The target was tumor protein 63, a transcription factor of the p53 family, represented here by a short fragment.

Target sequence: GSYPTDCSIVSFLARLGCSSCLDYFTTQGLTTIYQIEHYSMDDLASLKIPEQFRHAIWKGILDHRQLHEFSSPSHLLRTPSS

The binder was an antibody Fv, starting from: VH: EVQLQQSGPELVKPGASVKVSCKASGYTFTDYKIYWVKQNHGESLEWIAYIKPYRGILFYNQKFQGKATVTLDKSSSTAFMHLNSLTSEDSAVYYCARRDDGIFFWGQGTLVTVSA VL: QAVVTQESALTTSPGETVTLTCRSSTGAVTTDNNANWVQEKPDHLFSGLIGVENKRAPGVPARFSGSLTGDKAVLTITGAQTEDEAIYFCALDYGGGTVFGGGTKLTVL

In silico complex, binder last:
């Protein structure tokens, strides 16, 4: 995986217990969380991610947005609902 | 409760521009795509554009490129659609709609009438 | 340019089962098209009914169901009610965009 591993989709999915979903991302050339940080539930559905995993991944993206807002001054973000 | 409140009706002359607003409440604005949809004479629906509000990422129907410009203001949870160089063909009701897993939640619509 | 085709009008009676169809000009409707359904009631009242993977929107009665049958998306109303009289649009996704069908006017007599 890429270094640092915290930014890889592999590590992201592992933290969420969603490692079985990795292929849905890699077949689309998606390797870092930054590539998906703007995704909505509709975007996750378009990747064919099963519904039971989509909600967990969606929450993970929302948590990333909140943490990234404090860590990345180049992004114009607002806090998602907690 | 989710609400999408659109600005009021517009009566304008050919060649003018209009800006339609869509204020969202009852949910986190940046979580869902916002679509703009045209309804012609109370019948057919055409998607115009959608925006992913988190990063302001825009997708346009090629038919409406150059006609419509979508923007947003995160601080007011409001999306905007600007229509330029209006003709009678642009007379329609315009809707904003939030999309969640294919389920659209619709604003009340904004009637735009272009009349000589 | 994809065209999405629906019946222009259907008539049914209370208690009857009615099916509305949604076809794509590009071929069979598949799960890639994320078929979804919208109801327009009088006074321009639009409501999402059925979303991706035929998920029913909150508050939508169980008599409404979506499916992919053969080459088309189908909306089935099992035991139609008089309040189901409305125009029903399907929408299909194509390469990041969404195309609406022409709508089916359902009359319940």
């Amino acid at each position: 995986g890429s270094y640092p591993t915290d930014c890889s989709i592999v590590s992201f999915l592992a933290r969420l217990g969603c490692s079985s979903c990795l292929d849905y991302f890699t077949t689309q050339g998606l390797t870092t969380i930054y590539q998906i940080e703007h995704y909505s539930m509709d975007d996750l559905a378009s990747l064919k991610i099963p519904e039971q995993f989509r909600h967990a991944i969606w929450k993970g993206i929302l948590d990333h947005r909140q943490l990234h807002e404090f860590s990345s001054p180049s992004h114009l973000l607002r806090t998602p609902s907690s | 409760e989710v609400q999408l409140q659109q600005s009021g009706p517009e009566l304008v002359k050919p060649g003018a521009s209009v800006k339609v607003s869509c204020k969202a409440s009852g949910y986190t604005f940046t979580d869902y795509k916002i679509y703009w949809v045209k309804q012609n004479h109370g019948e057919s629906l055409e998607w115009i554009a959608y925006i992913k509000p988190y990063r302001g990422i825009l997708f346009y129907n090629q038919k409406f490129q150059g006609k419509a410009t979508v923007t947003l203001d995160k601080s007011s949870s409001t999306a905007f659609m600007h229509l330029n160089s209006l003709t009678s063909e642009d007379s329609a009701v315009y809707y904003c709609a939030r999309r969640d897993d294919g389920i659209f939640f619709w604003g009340q619509g904004t009637l735009v009438t272009v009349s000589a | 340019q994809a065209v999405v085709t629906q019946e222009s009008a259907l008539t049914t009676s209370p208690g009857e089962t009615v099916t509305l169809t949604c076809r794509s000009s590009t071929g069979a409707v598949t799960t890639d098209n994320n078929a979804n359904w919208v109801q327009e009631k009088p006074d321009h009242l639009f409501s999402g009914l059925i979303g991706v993977e035929n998920k029913r929107a909150p508050g939508v009665p169980a008599r409404f169901s979506g499916s992919l049958t053969g080459d088309k998306a189908v909306l089935t109303i099992t035991g139609a009610q008089t309040e189901d009289e409305a125009i029903y649009f399907c929408a299909l996704d194509y390469g990041g965009g969404t195309v609406f069908g022409g709508g089916t006017k359902l009359t319940v007599l």

The site was a surface of helices and loops, with an acidic patch (Glu37, Asp42, Asp43) near His38 and basic residues at Lys48, Arg54 and Arg65. Antibody residues carry the prefix H: or L:, target residues carry none, and numbering is sequential along each chain. All structures and outcomes here are model predictions, untested by experiment.

## Variant 1

H:p.Tyr54Asp/H:p.Arg55Thr changed neighbours in CDR-H2. H:Tyr54 had rested against Glu37, His38 and Arg65, while H:Arg55 paired with Glu37 and touched His38. The predicted effect was much weaker binding. No reliable pose emerged, but losing a positive charge and adding a negative one near Glu37 was plausibly costly. The starting design remained the parent sequence.

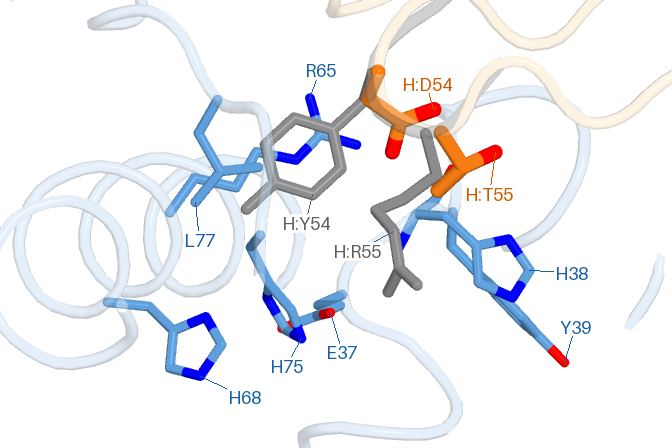
H:p.Tyr54Asp/H:p.Arg55Thr overlaid on the parent pose near Glu37, His38 and Arg65, with old side chains gray, new ones orange and target residues blue. In every panel, a dashed line is a polar contact in that particular model; a bond that most other predictions lack is treated as absent in the text.

## Variant 2

H:p.Arg55Tyr/L:p.Asp32Glu replaced the salt-bridge partners of Glu37 and Lys48, respectively. So modified, the antibody was expected to bind far less readily. It could not be placed with confidence. Because the light-chain replacement conserved charge, the missing arginine was the likelier cause.

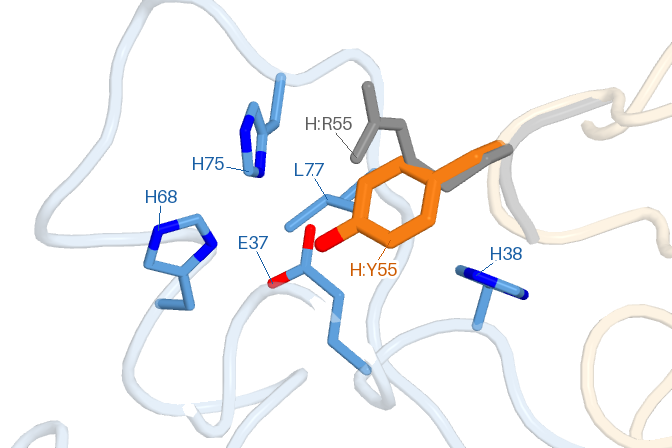
H:p.Arg55Tyr overlaid on the parent pose beside Glu37, His38 and His68.

## Variant 3

In H:p.Phe29Trp/L:p.Thr31Ile, the phenylalanine had made no lasting target contact, whereas the threonine had hydrogen-bonded to Lys48 through backbone and side chain. Under this variant, interaction was predicted to be disfavoured.

L:Ile31 kept the backbone bond and lay against Lys48, but had no hydroxyl to offer. H:Trp29 remained unengaged. The pose shifted and H:Asp101 lost its salt bridge to Arg54, so either lost polar contacts or extra bulk within CDR-H1 may have been responsible.

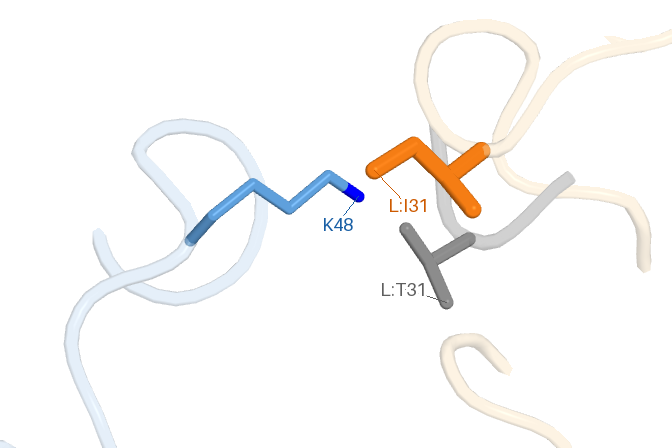
L:p.Thr31Ile beside Lys48.

## Variant 4

H:p.Asp101Asn/L:p.Val52Ile altered CDR-H3 and CDR-L2. H:Asp101 had touched Met41, paired with Arg54 and made a backbone hydrogen bond to Asp42, with the two carboxylates close together. L:Val52 had only grazed Ala45. The computed verdict on binding was a gain, and this became the parent sequence.

In a shifted pose, H:Asn101 kept the backbone bond and L:Ile52 packed against Asp42 and Ala45. Relieving repulsion from Asp42 probably outweighed losing the Arg54 bridge, although the larger isoleucine may also have contributed.

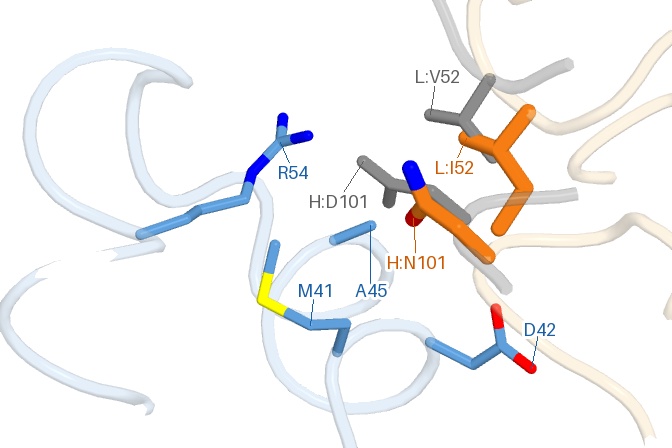
H:p.Asp101Asn/L:p.Val52Ile with Met41, Asp42, Ala45 and Arg54.

## Variant 5

H:p.Tyr54Ile/H:p.Asn101Gly replaced the ring lying on Glu37 and Arg65 and the asparagine whose backbone bonded to Asp42. The likely effect, as modelled, was much weaker binding.

H:Ile54 touched His38 and Arg65, and H:Gly101 retained the backbone bond. However, the antibody moved, breaking the links from H:Thr30 to Arg65 and L:Asp32 to Lys48. A branched side chain may have substituted poorly for a flat ring, and glycine may have loosened CDR-H3.

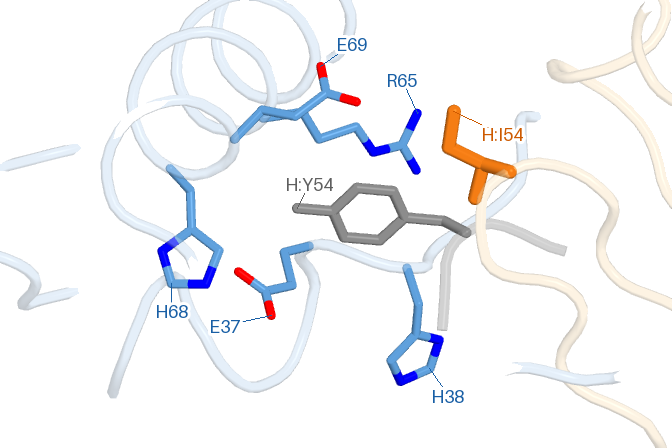
H:p.Tyr54Ile among Glu37, His38 and Arg65.

## Variant 6

H:p.Lys33Arg/H:p.Lys52Arg exchanged lysines that both paired with Asp43, with H:Lys52 also touching and hydrogen-bonding to His38. With these replacements, the antibody was predicted to bind more readily, and both were carried forward.

The arginines preserved those interactions, while H:Arg33 added packing against Asp42 and H:Arg52 against Tyr39 and Asp43. Their broad guanidinium groups probably covered the acidic patch better at the same charge, enough to offset lost light-chain contacts, including those of L:Ile52.

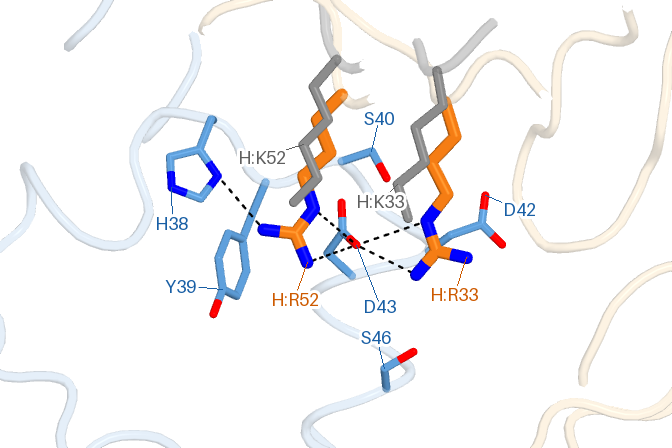
H:p.Lys33Arg/H:p.Lys52Arg with His38, Tyr39, Asp42 and Asp43.

## Variant 7

Before H:p.Thr30Gln/H:p.Arg33Ser, the threonine backbone had bonded to Arg65, and the arginine had engaged Asp42 and Asp43. Interaction under this variant was computed to be strongly disfavoured.

H:Gln30 kept the backbone bond and added a hydrogen bond to Glu69, but H:Ser33 made no stable contact, and H:Arg52 lost packing as the pose shifted. A peripheral hydrogen bond apparently could not repay the loss of a central salt bridge.

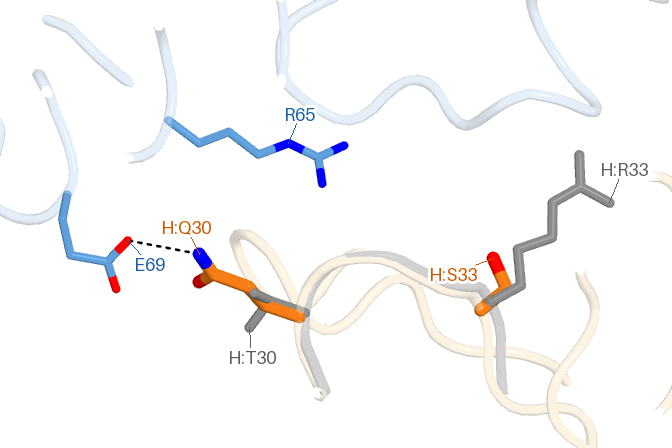
H:p.Thr30Gln/H:p.Arg33Ser with Arg65 and Glu69, the parent overlaid on the new pose.

## Variant 8

H:p.Gly102Ser/L:p.Glu53Ile changed a glycine whose backbone bonded to Asp42 and a glutamate that paired with Arg54 despite lying near Glu51. The binding prediction was a loss.

H:Ser102 kept its bond, and L:Ile53 lay against Lys48. The pose shifted, with CDR-H1 gaining contacts at Met41 and surrendering polar ones at Arg65. Any relief from Glu51 seemed insufficient to cover that and the missing Arg54 bridge, though the serine could also have driven the movement.

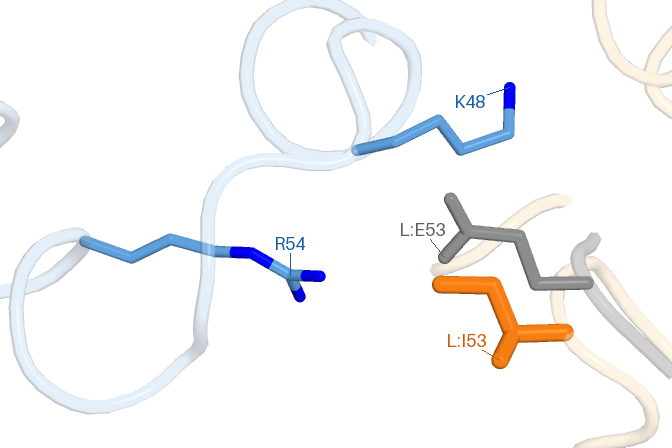
L:p.Glu53Ile with Lys48 and Arg54, the parent overlaid on the new pose.

## Variant 9

L:p.Asp32Glu/L:p.Asn34Leu fell in CDR-L1, where the aspartate had paired with Lys48 and the asparagine had scarcely reached Ser46. The expected effect was stronger binding, and this became the parent sequence.

L:Glu32 kept the salt bridge and also packed against Lys48, while L:Leu34 settled on Ala45. Leucine suits an exposed methyl group, so added nonpolar contact was a reasonable explanation, though the two contributions could not be separated.

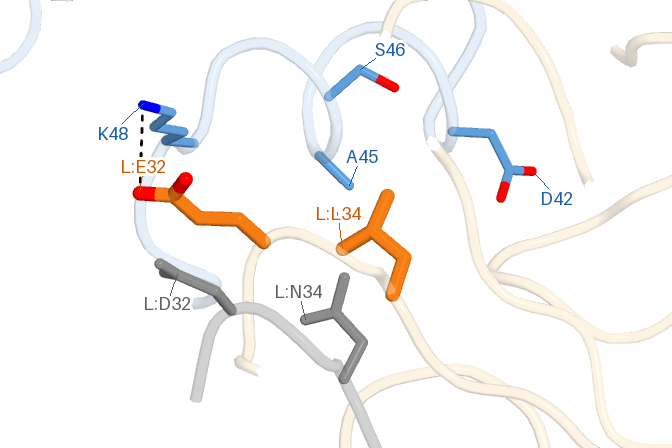
L:p.Asp32Glu/L:p.Asn34Leu with Ala45, Ser46 and Lys48.

## Variant 10

H:p.Tyr54Arg/H:p.Asn101Asp replaced the ring spanning Glu37, His38 and Arg65 and the amide residue contacting Met41 and Asp42. Carrying these, the antibody was predicted to bind far less readily. There was no dependable pose to inspect, but each replacement risked repulsion: arginine near Arg65, and aspartate near Asp42.

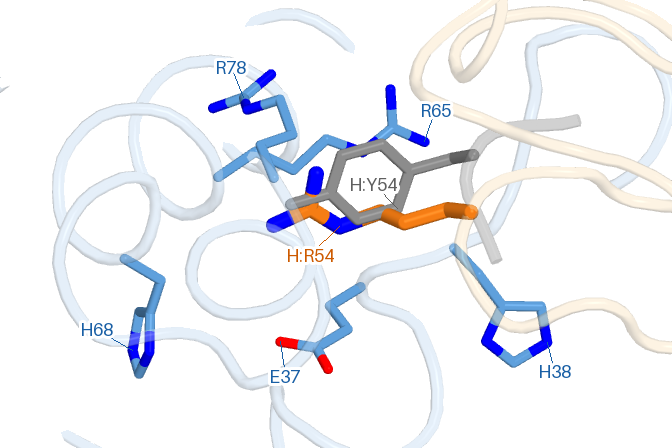
H:p.Tyr54Arg near Glu37, His38 and Arg65.

## Variant 11

In H:p.Arg33Ile/H:p.Gly102Leu, the arginine had touched Asp42, paired with Asp43 and hydrogen-bonded to Ser46, and the glycine backbone had bonded to Asp42. Modelled interaction was heavily disfavoured, and the placement was uncertain. Isoleucine could not reproduce those polar contacts, and leucine may have crowded the approach to Asp42.

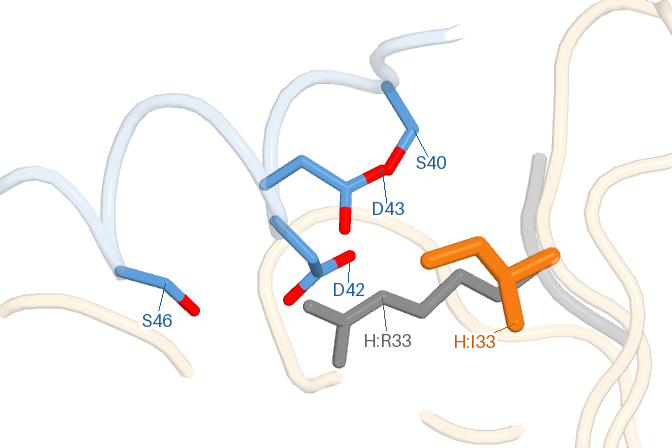
H:p.Arg33Ile overlaid on the parent pose near Asp42, Asp43 and Ser46.

## Variant 12

H:p.Asp31Ala/H:p.Arg55Ser shortened two charged side chains. H:Asp31 had touched Trp58 and paired with Arg65, while H:Arg55 had engaged Glu37, His38 and His68. The computed result was a large loss of binding.

H:Ala31 still met Trp58, but H:Ser55 only brushed His38. Both salt bridges disappeared, and H:Arg52 lost its hydrogen bond to His38 in the shifted pose, suggesting that these charge pairs had helped align their neighbours.

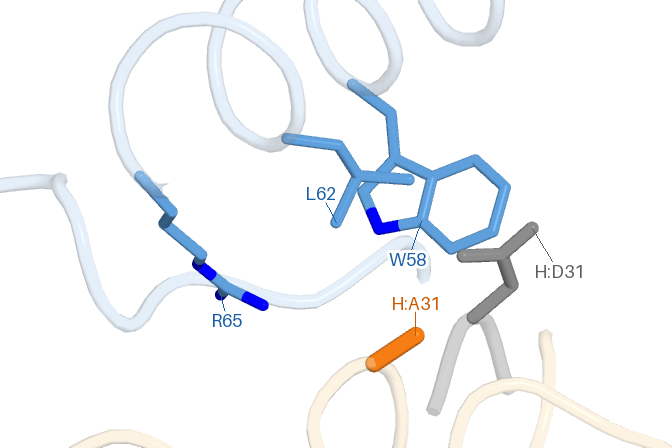
H:p.Asp31Ala with Trp58, Leu62 and Arg65.

## Variant 13

H:p.Arg55Tyr/H:p.Gly102His put rings in place of the arginine paired with Glu37 and the glycine bonded to Asp42. The predicted consequence was far weaker binding.

The antibody adopted a different pose, with H:Tyr55 against Glu37, His38 and Arg65, and H:His102 bonding to Asp42 and Ser46. Those contacts presumably could not make up for the lost charge pair and altered fit.

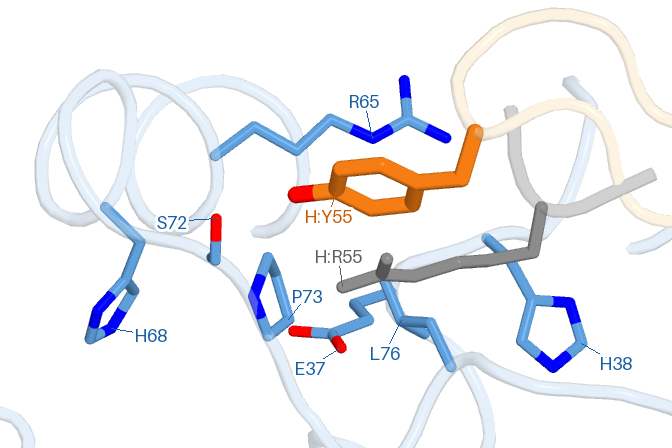
H:p.Arg55Tyr among Glu37, His38, Arg65 and His68.

## Variant 14

H:p.Arg33Ser/H:p.Tyr54Leu replaced the arginine at Asp42, Asp43 and Ser46 and the tyrosine at Glu37, His38 and Arg65. Thus altered, the antibody was expected to bind much less readily. No trustworthy pose was found, but the result fitted earlier hints that small polar or aliphatic residues served these positions poorly.

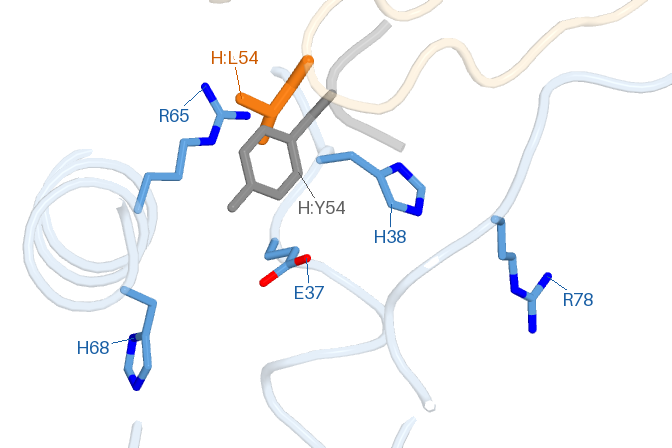
H:p.Tyr54Leu near Glu37, His38 and Arg65.

## Variant 15

Before H:p.Arg52Ser/L:p.Glu32Asp, the arginine had engaged His38, Tyr39 and Asp43, and the glutamate had paired with Lys48. Under this variant, predicted interaction was strongly disfavoured.

L:Asp32 kept both packing and salt bridge with Lys48, whereas H:Ser52 hardly reached His38 or Asp43. That pointed to the arginine's length and charge as the main loss.

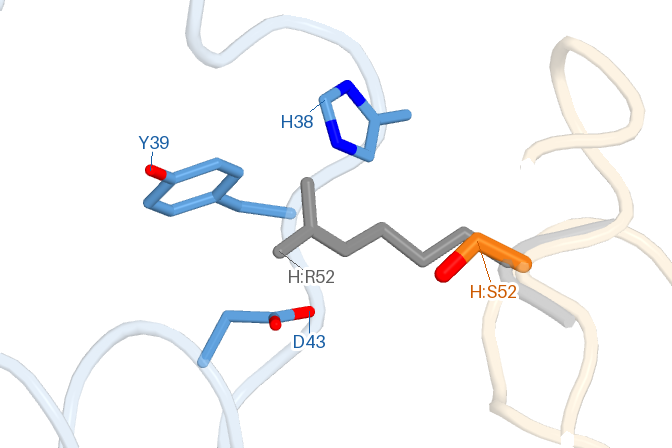
H:p.Arg52Ser with His38, Tyr39 and Asp43.

## Variant 16

H:p.Tyr54Lys/H:p.Arg55Tyr reversed the order of the aromatic and basic residues that had covered Glu37 and His38 and reached Arg65 and His68. The forecast for binding was a large loss. Without a credible pose, the inference was tentative: ring and charge each seemed to need their original position.

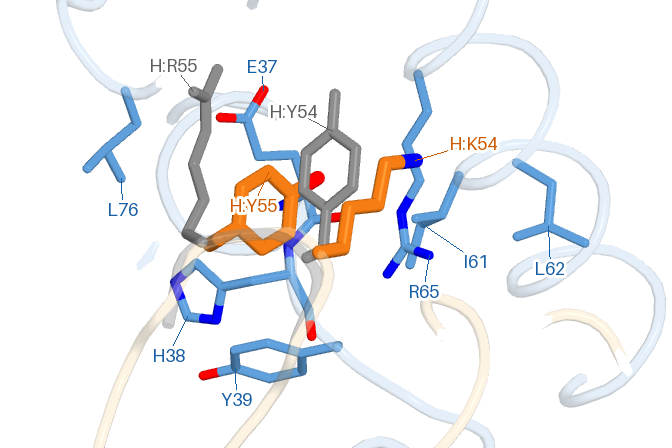
H:p.Tyr54Lys/H:p.Arg55Tyr overlaid on the parent pose near Glu37, His38 and Arg65.

## Variant 17

H:p.Asp31Arg/H:p.Arg99Phe replaced the salt-bridge partners of Arg65 and Asp42, respectively. The modelled effect was much weaker binding, with no convincing placement. An arginine facing Arg65 would be expected to repel it, and phenylalanine could not balance the charge of Asp42.

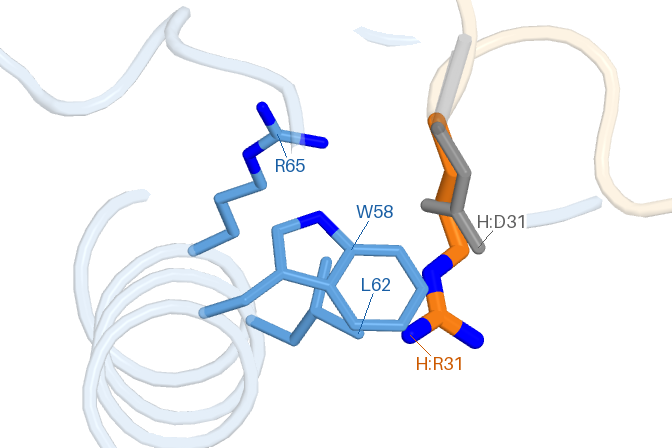
H:p.Asp31Arg overlaid on the parent pose beside Trp58, Leu62 and Arg65.

## Variant 18

In H:p.Arg99Tyr/H:p.Asn101Ser, the arginine had paired with Asp42, and the asparagine had touched Met41 and bonded to Asp42 through its backbone. With this pair, the antibody was predicted to bind far less readily.

H:Tyr99 still lay against Asp42, but H:Ser101 made only glancing contact. H:Arg33 picked up a salt bridge to Asp42 as the pose shifted, while H:Arg52 loosened from His38 and Tyr39. The rearrangement apparently could not replace the hold of CDR-H3.

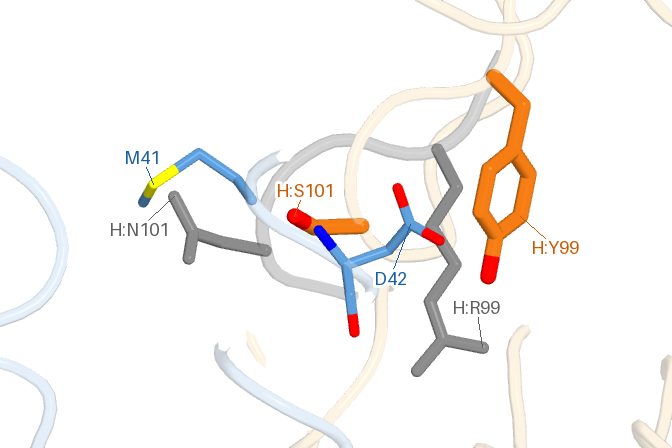
H:p.Arg99Tyr/H:p.Asn101Ser with Met41 and Asp42.

## The resulting design and its target

The best design was variant 9, predicted to bind far better than the start. It accumulated H:p.Lys33Arg/H:p.Lys52Arg/H:p.Asp101Asn and L:p.Asp32Glu/L:p.Asn34Leu/L:p.Val52Ile, and its interface was modelled with confidence.

Final sequence: VH: EVQLQQSGPELVKPGASVKVSCKASGYTFTDYRIYWVKQNHGESLEWIAYIRPYRGILFYNQKFQGKATVTLDKSSSTAFMHLNSLTSEDSAVYYCARRDNGIFFWGQGTLVTVSA VL: QAVVTQESALTTSPGETVTLTCRSSTGAVTTENLANWVQEKPDHLFSGLIGIENKRAPGVPARFSGSLTGDKAVLTITGAQTEDEAIYFCALDYGGGTVFGGGTKLTVL

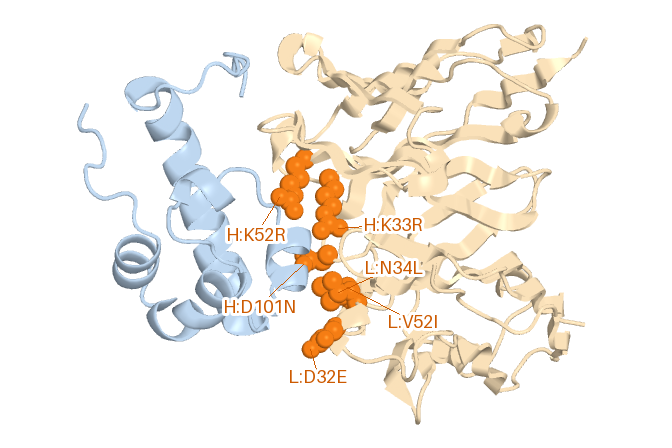
The final complex, with the target pale blue, the binder pale orange and side chains differing from the start as orange spheres.

The predictions favoured long, positive side chains over the acidic patch: H:Arg33 and H:Arg52 at Asp43, H:Arg99 at Asp42 and H:Arg55 at Glu37. Alongside them, they favoured the ring of H:Tyr54 across Glu37, His38 and Arg65, and neutral H:Asn101 with small H:Gly102 presenting backbone to Asp42. At the edges, acids met the target's bases, with H:Asp31 at Arg65, L:Glu32 at Lys48 and L:Glu53 at Arg54, while nonpolar L:Leu34 covered Ala45.

Replacements always came in pairs, so these individual preferences remain inferences. The models argued against trading salt bridges for packing, putting an acid beside Asp42, exchanging H:Tyr54 for aliphatic or charged residues, and enlarging H:Gly102. They favoured mostly conservative changes that kept the central charge pairs while extending contact or easing repulsion.